A tyrosine on a loop of the target, a bacterial aspartyl protease, is the landmark of this binding site, and the second helix of a 67-residue minibinder lies against it. All structures and binding outcomes described here are computed rather than measured.

Target sequence: MVILNRADQVLVERGYITEEQVRSLTLEDVLVDTGATTLCLPKEAIEQLGLKLLREVDVNTAMGVSTARIFQDAKISLLDREGTFECLELPGGKNALLGVIPLEALGIELDLQKQKLHVLPITSSDTYLTIL

Starting binder sequence: NPYPSTERGHRRVFRRFRRAVRAYARTGDPRLLARADRYIRFLLANARNPRLRERAMDWGVYLARLQ

Predicted structure:
């Protein structure tokens, strides 16, 4: 999965920076998590992309109230589809998590029997991702 | 109008850039937009300090989204 900073693309559109200056990375380990709502990215990926904090939210956990951080302008490309999403920070790990919102927005269907992703009817392609 | 080559000079241009962006945000004056545009183009072409460049890019995104 390719991820780039959409805010950097805005600077390109204004002519302030070049396409080569857009911050991007490729994550090979993308996990589908239908129990998650949003795109989730590792903290290191967010820092490397230079994504900006959008808001903090309080979450109730078994350990009490904790803070989750939400970042903006994550543009992802997967299976020849793309979209820009807010993302939840994961404190560690190397994997992106794809929740329901990014899957639906990209038009990606989940085949649980084959553990495959399908692109919906305008373009059809198969890929293998780890399903959680 | 001299083109500063020092880090101190670049920080001064950044403060002028930020001031022009803030004034554009309040007024919508296209002359302030044109001034801010010239300042950020100068900063991203000439400033070498990574922190100063990052701040200029952040304010540049803000400027672009005001339009």
């Amino acid at each position: 999965m390719v991820i780039l900073n959409r805010a950097d693309q805005v600077l390109v559109e204004r002519g302030y920076i070049t396409e080569e200056q857009v911050r991007s990375l490729t994550l090979e380990d993308v996990l589908v998590d239908t129990g998650a709502t949003t795109l989730c990215l590792p903290k290191e990926a967010i820092e490397q992309l230079g994504l900006k904090l959008l808001r903090e939210v309080d979450v109730n956990t078994a350990m009490g109230v904790s803070t989750a951080r939400i970042f903006q302008d994550a543009k992802i490309s997967l299976l020849d589809r793309e979209g820009t999403f807010e993302c939840l920070e994961l404190p560690g790990g190397k994997n992106a998590l794809l929740g329901v919102i990014p899957l639906e927005a990209l038009g990606i269907e989940l085949d649980l029997q084959k553990q495959k992703l399908h692109v919906l009817p305008i373009t059809s392609s198969d890929t293998y991702l780890t399903i959680l | 109008n001299p083109y500063p080559s020092t880090e101190r000079g670049h920080r001064r241009v950044f403060r002028r850039f930020r001031r022009a962006v803030r004034a554009y945000a309040r007024t919508g004056d296209p002359r302030l937009l044109a001034r801010a545009d010239r300042y950020i183009r100068f900063l991203l072409a000439n400033a070498r300090n990574p922190r100063l460049r990052e701040r200029a890019m952040d304010w540049g995104v803000y400027l672009a989204r005001l339009q």

That tyrosine is target Tyr16, surrounded by binder Asp37, Ile40, Arg41 and Leu44. On helix 3, binder Met57 and Val61 cover target Leu11, while Glu54, Asp58 and Arg65 form salt bridges. The binder's terminal Gln67 hydrogen-bonds to target Arg14. Each variant is built on, and compared with, the current lead, initially this design.

The substitution p.Asp37Glu, in helix 2, is predicted to weaken binding. The longer acid keeps its contacts with target Tyr16 and forms a salt bridge to Arg14. However, binder Arg41 loses its hydrogen bond to the target Gly15 backbone, and binder Glu54 its salt bridge to target Lys52. These losses may outweigh the gain, and the starting design stays.

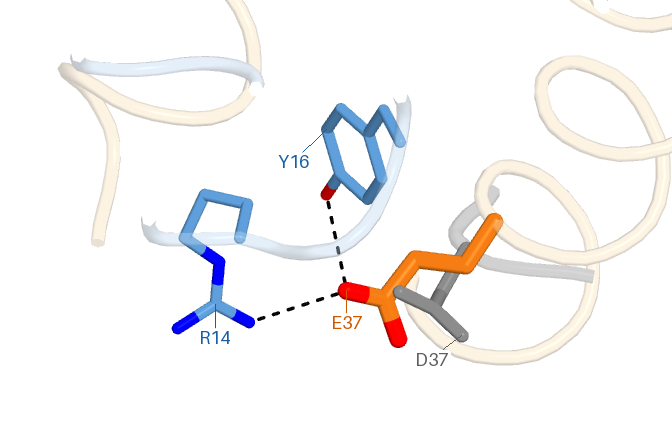
Binder p.Asp37Glu, with the old side chain gray, the new one orange, and target Arg14 and Tyr16 blue. The close-ups each come from a single predicted structure, whose polar contacts are dashed; some don't hold up in repeat predictions, and the text doesn't count them.

In helix 1, p.Arg18Lys leaves predicted binding about the same. Both side chains are positive and neither steadily touches the target. The substitution is not kept.

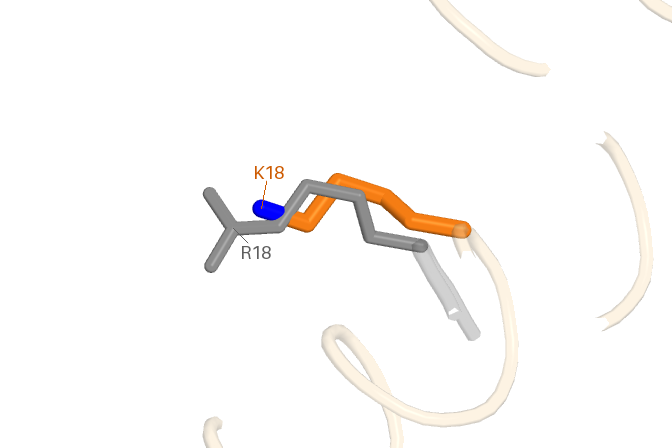
Binder p.Arg18Lys, with no target residue close enough to draw.

The variant combining p.Pro4Tyr, p.Met57Tyr and p.Gly60Ala is a better predicted binder and becomes the current lead. Like methionine, Tyr57 rests on target Leu11, but it adds hydrogen bonds to target Arg23 and to the side chain and backbone of Asp8. Ala60 only grazes the target, as glycine does, though it may steady helix 3. Loop position 4 makes no lasting contact. Tyr57 offers the most visible explanation, but its contribution is not isolated.

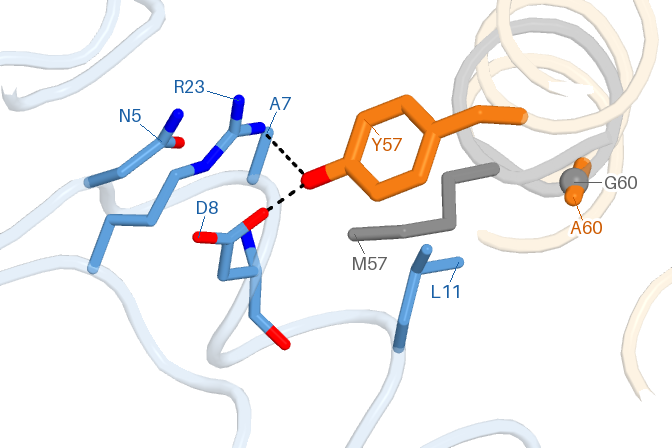
Binder p.Met57Tyr and p.Gly60Ala near target Asp8, Leu11 and Arg23.

With p.Ala60Val, predicted binding is far weaker. Alanine just brushes target Leu11 and Tyr16, whereas the valine variant has no reliable bound arrangement. A branched side chain probably crowds this space, and valine also suits helices less well.

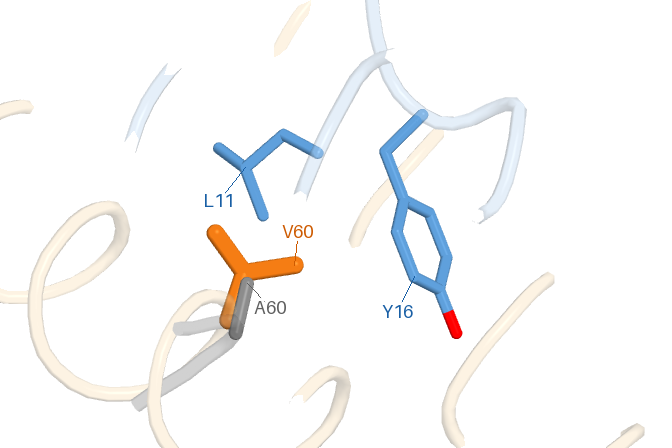
Binder p.Ala60Val near target Leu11 and Tyr16.

Tried on the current lead, p.Asp37Glu is predicted to strengthen binding and is carried forward. Glu37 keeps the hydrogen bond to target Tyr16, lies against its ring and pairs with Arg14. Binder Leu63 and Gln67 also gain contacts with Tyr16, although the bond to target Gly15 is again lost. The same substitution thus has opposite outcomes in two backgrounds, perhaps because the altered helix 3 sits differently.

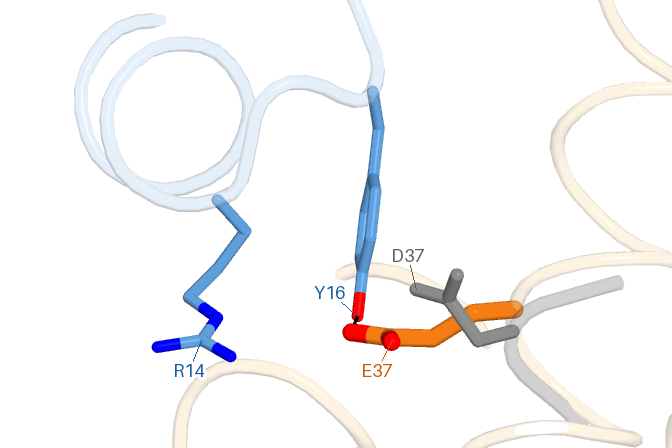
Binder p.Asp37Glu beside target Arg14 and Tyr16.

The helix 2 substitution p.Phe42Tyr is predicted to be harmless, but brings no clear gain and is not kept. Neither ring engages the target steadily, even though its neighbor Arg41 does.

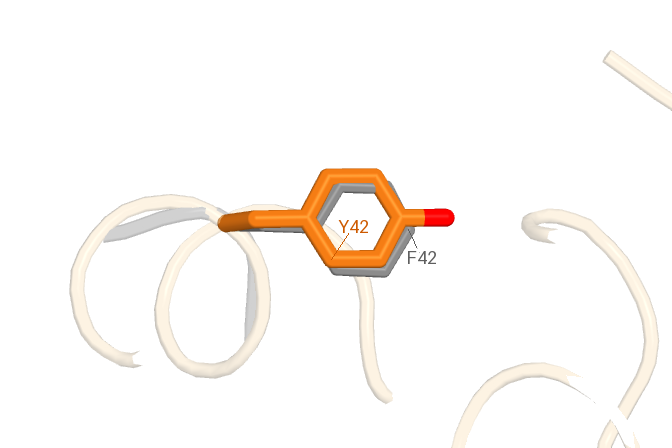
Binder p.Phe42Tyr, with no target residue within drawing distance.

Together, p.Tyr57Lys, p.Ala60Phe and p.Leu63Phe give a much poorer predicted binder, which cannot be placed on the target with confidence. Lysine removes the ring and hydroxyl that serve target Leu11, Asp8 and Arg23, and Phe60 adds bulk where even valine fares badly. Either could mask the effect of replacing Leu63 beside target Tyr16.

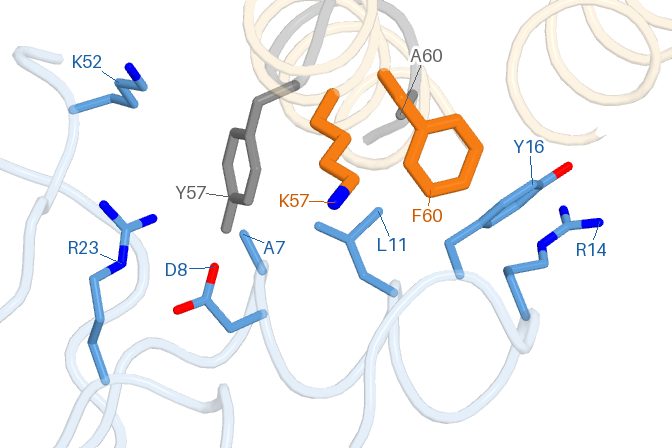
Binder p.Tyr57Lys and p.Ala60Phe near target Asp8, Leu11, Tyr16 and Arg23.

A variant carrying p.Tyr57Gln, p.Asp58Glu and p.Gln67Thr is predicted to bind far worse. It gives up the ring on target Leu11, lengthens the acid paired with Lys52, and shortens the side chain that reaches Arg14 and Tyr16. Without a dependable model of the complex, the damage cannot be apportioned.

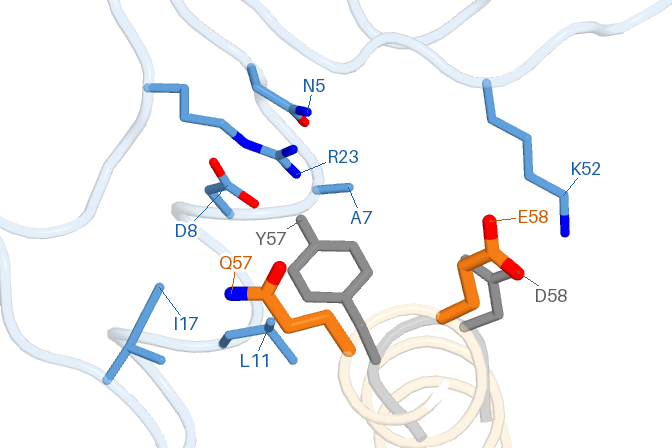
Binder p.Tyr57Gln and p.Asp58Glu near target Asp8, Leu11, Arg23 and Lys52.

Combining p.Glu37Asp, p.Ile40Tyr and p.Tyr57Phe is predicted to weaken binding greatly. Asp37 lacks the salt bridge to target Arg14, while Tyr40, like isoleucine, touches target Tyr16. Phe57 lies against target Ala7, Leu11 and Lys52 but has no hydroxyl for hydrogen bonding. The binder shifts, and its Leu63 and Gln67 let go of Tyr16. Nonpolar contact apparently does not replace the lost polar interactions, though the bulk of Tyr40 may also matter.

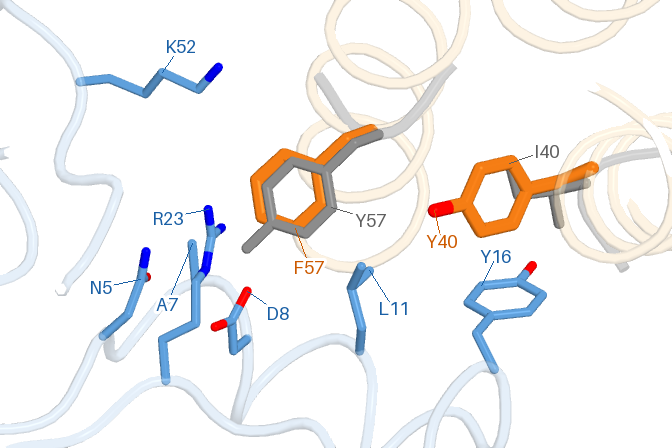
Binder p.Tyr57Phe and p.Ile40Tyr near target Ala7, Asp8, Leu11, Tyr16 and Lys52.

The pair p.Leu44Tyr and p.Ala64Met is predicted to be very harmful, leaving no trustworthy binding mode. In the current lead, Leu44 meets target Tyr16, and Ala64 skims Val10, Leu11, Arg14 and Tyr16. Both replacements are larger, so crowding is a plausible cause.

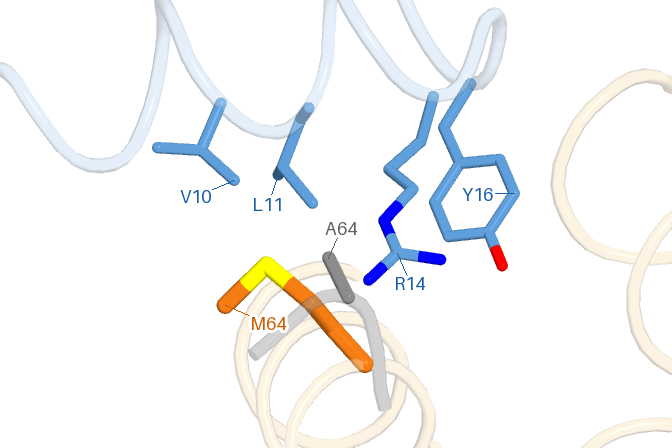
Binder p.Ala64Met near target Val10, Leu11, Arg14 and Tyr16.

With p.Arg65His and p.Gln67Val, predicted binding is weaker. Histidine, shorter and mostly uncharged, loses the salt bridge to target Asp73. Valine still touches target Arg14 but cannot reproduce glutamine's hydrogen bonds to Arg14 and Tyr16. New packing by binder Ala60 and Ala64 seems insufficient to compensate.

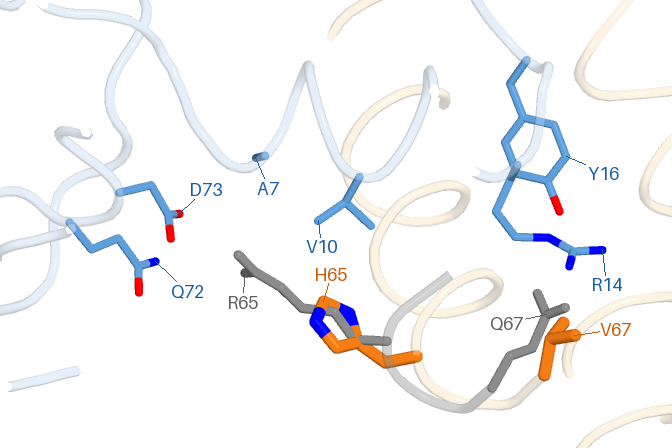
Binder p.Gln67Val and p.Arg65His near target Val10, Arg14, Tyr16 and Asp73.

The variant with p.Glu54Gln and p.Leu63Phe is predicted to bind better and becomes the current lead. Phe63 takes over leucine's contact with target Tyr16, and binder Arg41 regains its bond to the target Gly15 backbone. Gln54 has no steady partner, and the salt bridges from positions 54 and 58 to target Lys52 disappear, although Asp58 still touches it. Contact between aromatic rings may explain the gain, but neither substitution is tested alone.

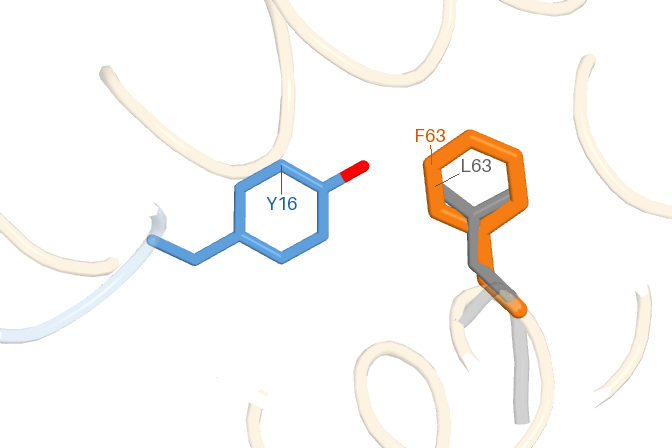
Binder p.Leu63Phe beside target Tyr16.

Introducing p.Glu37Val, p.Phe63Lys and p.Gln67Tyr makes a far poorer predicted binder, whose position on the target is uncertain. All three original residues contact target Tyr16, and Glu37 and Gln67 also hold Arg14, so the variant probably dismantles this cluster.

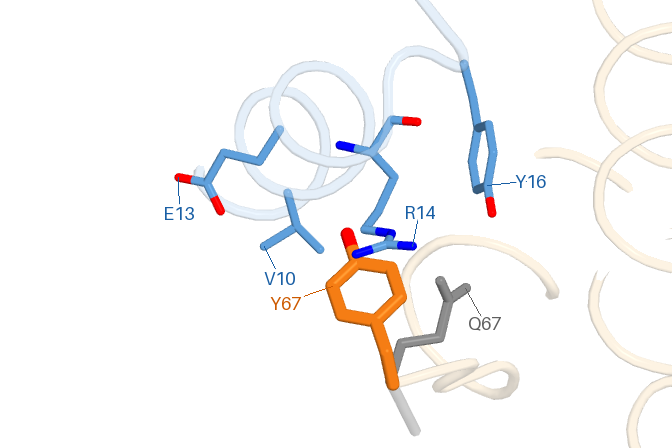
Binder p.Gln67Tyr, overlaid on the earlier design's pose, near target Glu13, Arg14 and Tyr16.

In helix 3, p.Phe63Asp with p.Arg65Glu is predicted to weaken binding sharply, and no convincing complex emerges. One acid replaces the ring against target Tyr16. The other replaces the positive partner of target Asp73, likely turning attraction into repulsion.

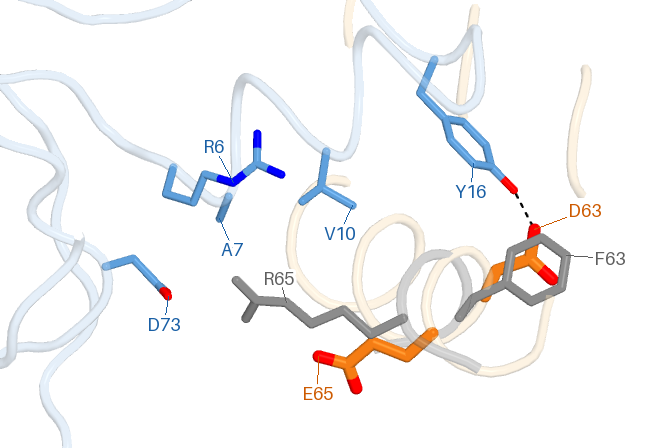
Binder p.Arg65Glu and p.Phe63Asp near target Val10, Tyr16 and Asp73.

After p.Gln54Arg, p.Tyr57Phe and p.Arg65Leu, predicted binding is much weaker, with no reliable placement. Gln54 has no steady contact to lose, but the other substitutions remove the hydroxyl that bonds to target Asp8 and the charge that pairs with Asp73. These are the likelier causes.

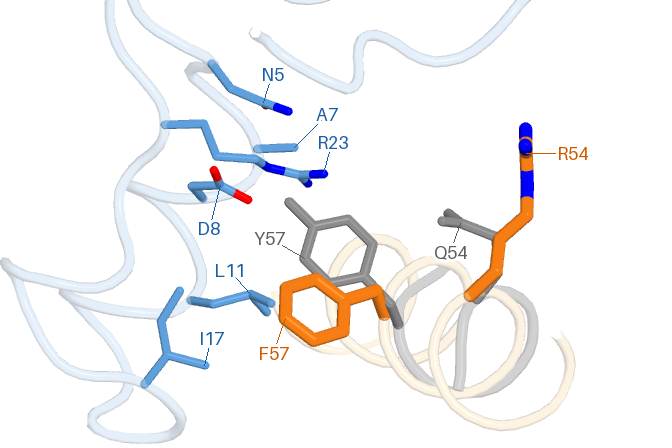
Binder p.Tyr57Phe and p.Gln54Arg, overlaid on the earlier design's pose, near target Asp8, Leu11 and Arg23.

The combination of p.Val61Phe and p.Arg65Lys is predicted to be highly harmful. Valine sits on target Ala7 and Leu11, whereas phenylalanine meets Ala7 and Val10. Lysine keeps the positive charge yet fails to hold target Asp73. Binder Tyr57 also loses its hydrogen bonds to target Asp8, suggesting that helix 3 is reseated. New contacts with target Ile17 and Arg23 do not rescue the variant.

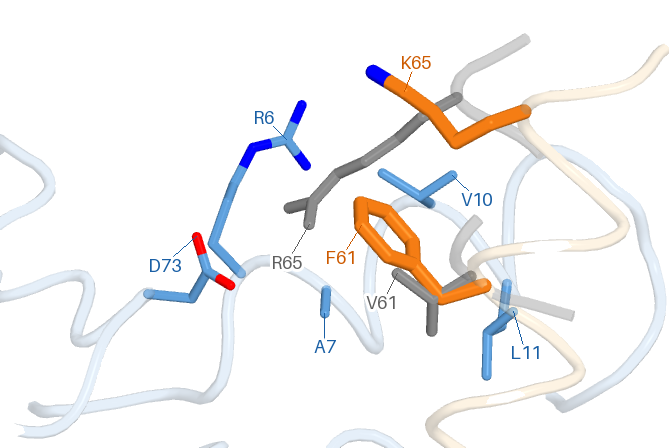
Binder p.Val61Phe and p.Arg65Lys near target Ala7, Val10, Leu11 and Asp73.

A variant bearing p.Glu37Ile, p.Arg41Val and p.Ala64Glu is predicted to bind far worse and has no well-defined bound position. The nonpolar replacements cannot supply the side-chain bonds to target Arg14, Gly15 and Tyr16, and Glu64 may force a charge into a space suited to alanine.

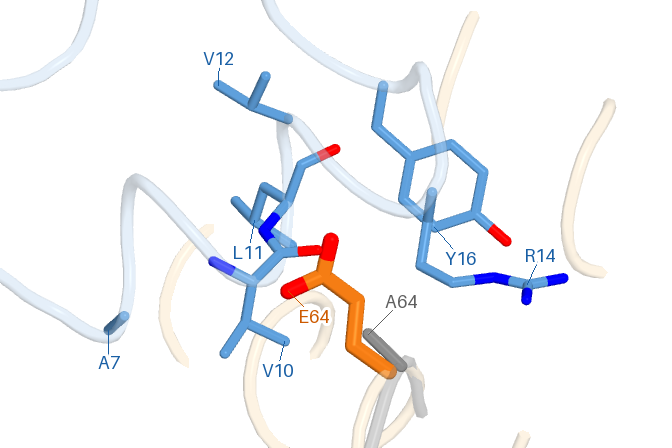
Binder p.Ala64Glu, overlaid on the earlier design's pose, near target Val10, Leu11, Arg14 and Tyr16.

The best design overall carries p.Pro4Tyr, p.Asp37Glu, p.Glu54Gln, p.Met57Tyr, p.Gly60Ala and p.Leu63Phe. It is predicted to bind far better than the starting design, and its interface is modelled with confidence.

Final binder sequence: NPYYSTERGHRRVFRRFRRAVRAYARTGDPRLLARAERYIRFLLANARNPRLRQRAYDWAVYFARLQ

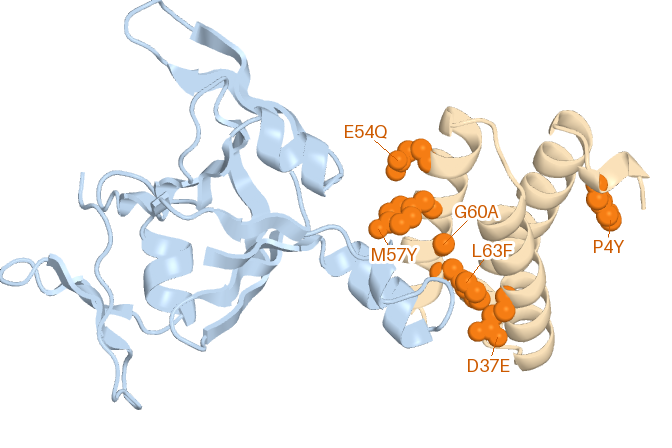
The final complex, with the target pale blue, the binder pale orange, and side chains that differ from the start as orange spheres.

The predictions favor a binder that encloses target Tyr16, using nonpolar Ile40, Leu44 and Phe63 together with Arg41, which also bonds to the target Gly15 backbone. Binder Glu37 and Gln67 link target Tyr16 and Arg14 through polar contacts, although glutamate helps only in the later background. Along helix 3, the favored residues are tyrosine at 57 for target Leu11 and Asp8, compact valine at 61 for Ala7 and Leu11, and arginine at 65 for Asp73. Salt bridges to target Lys52 appear dispensable, and conservative changes at binder positions 18 and 42 matter little.

The predictions argue against side chains larger than alanine at binder position 60. With less certainty, because those substitutions come in groups, they also discourage extra bulk at 40, 44, 61 and 64, a charge at 63, and loss of the polar groups at 37, 57, 65 and 67.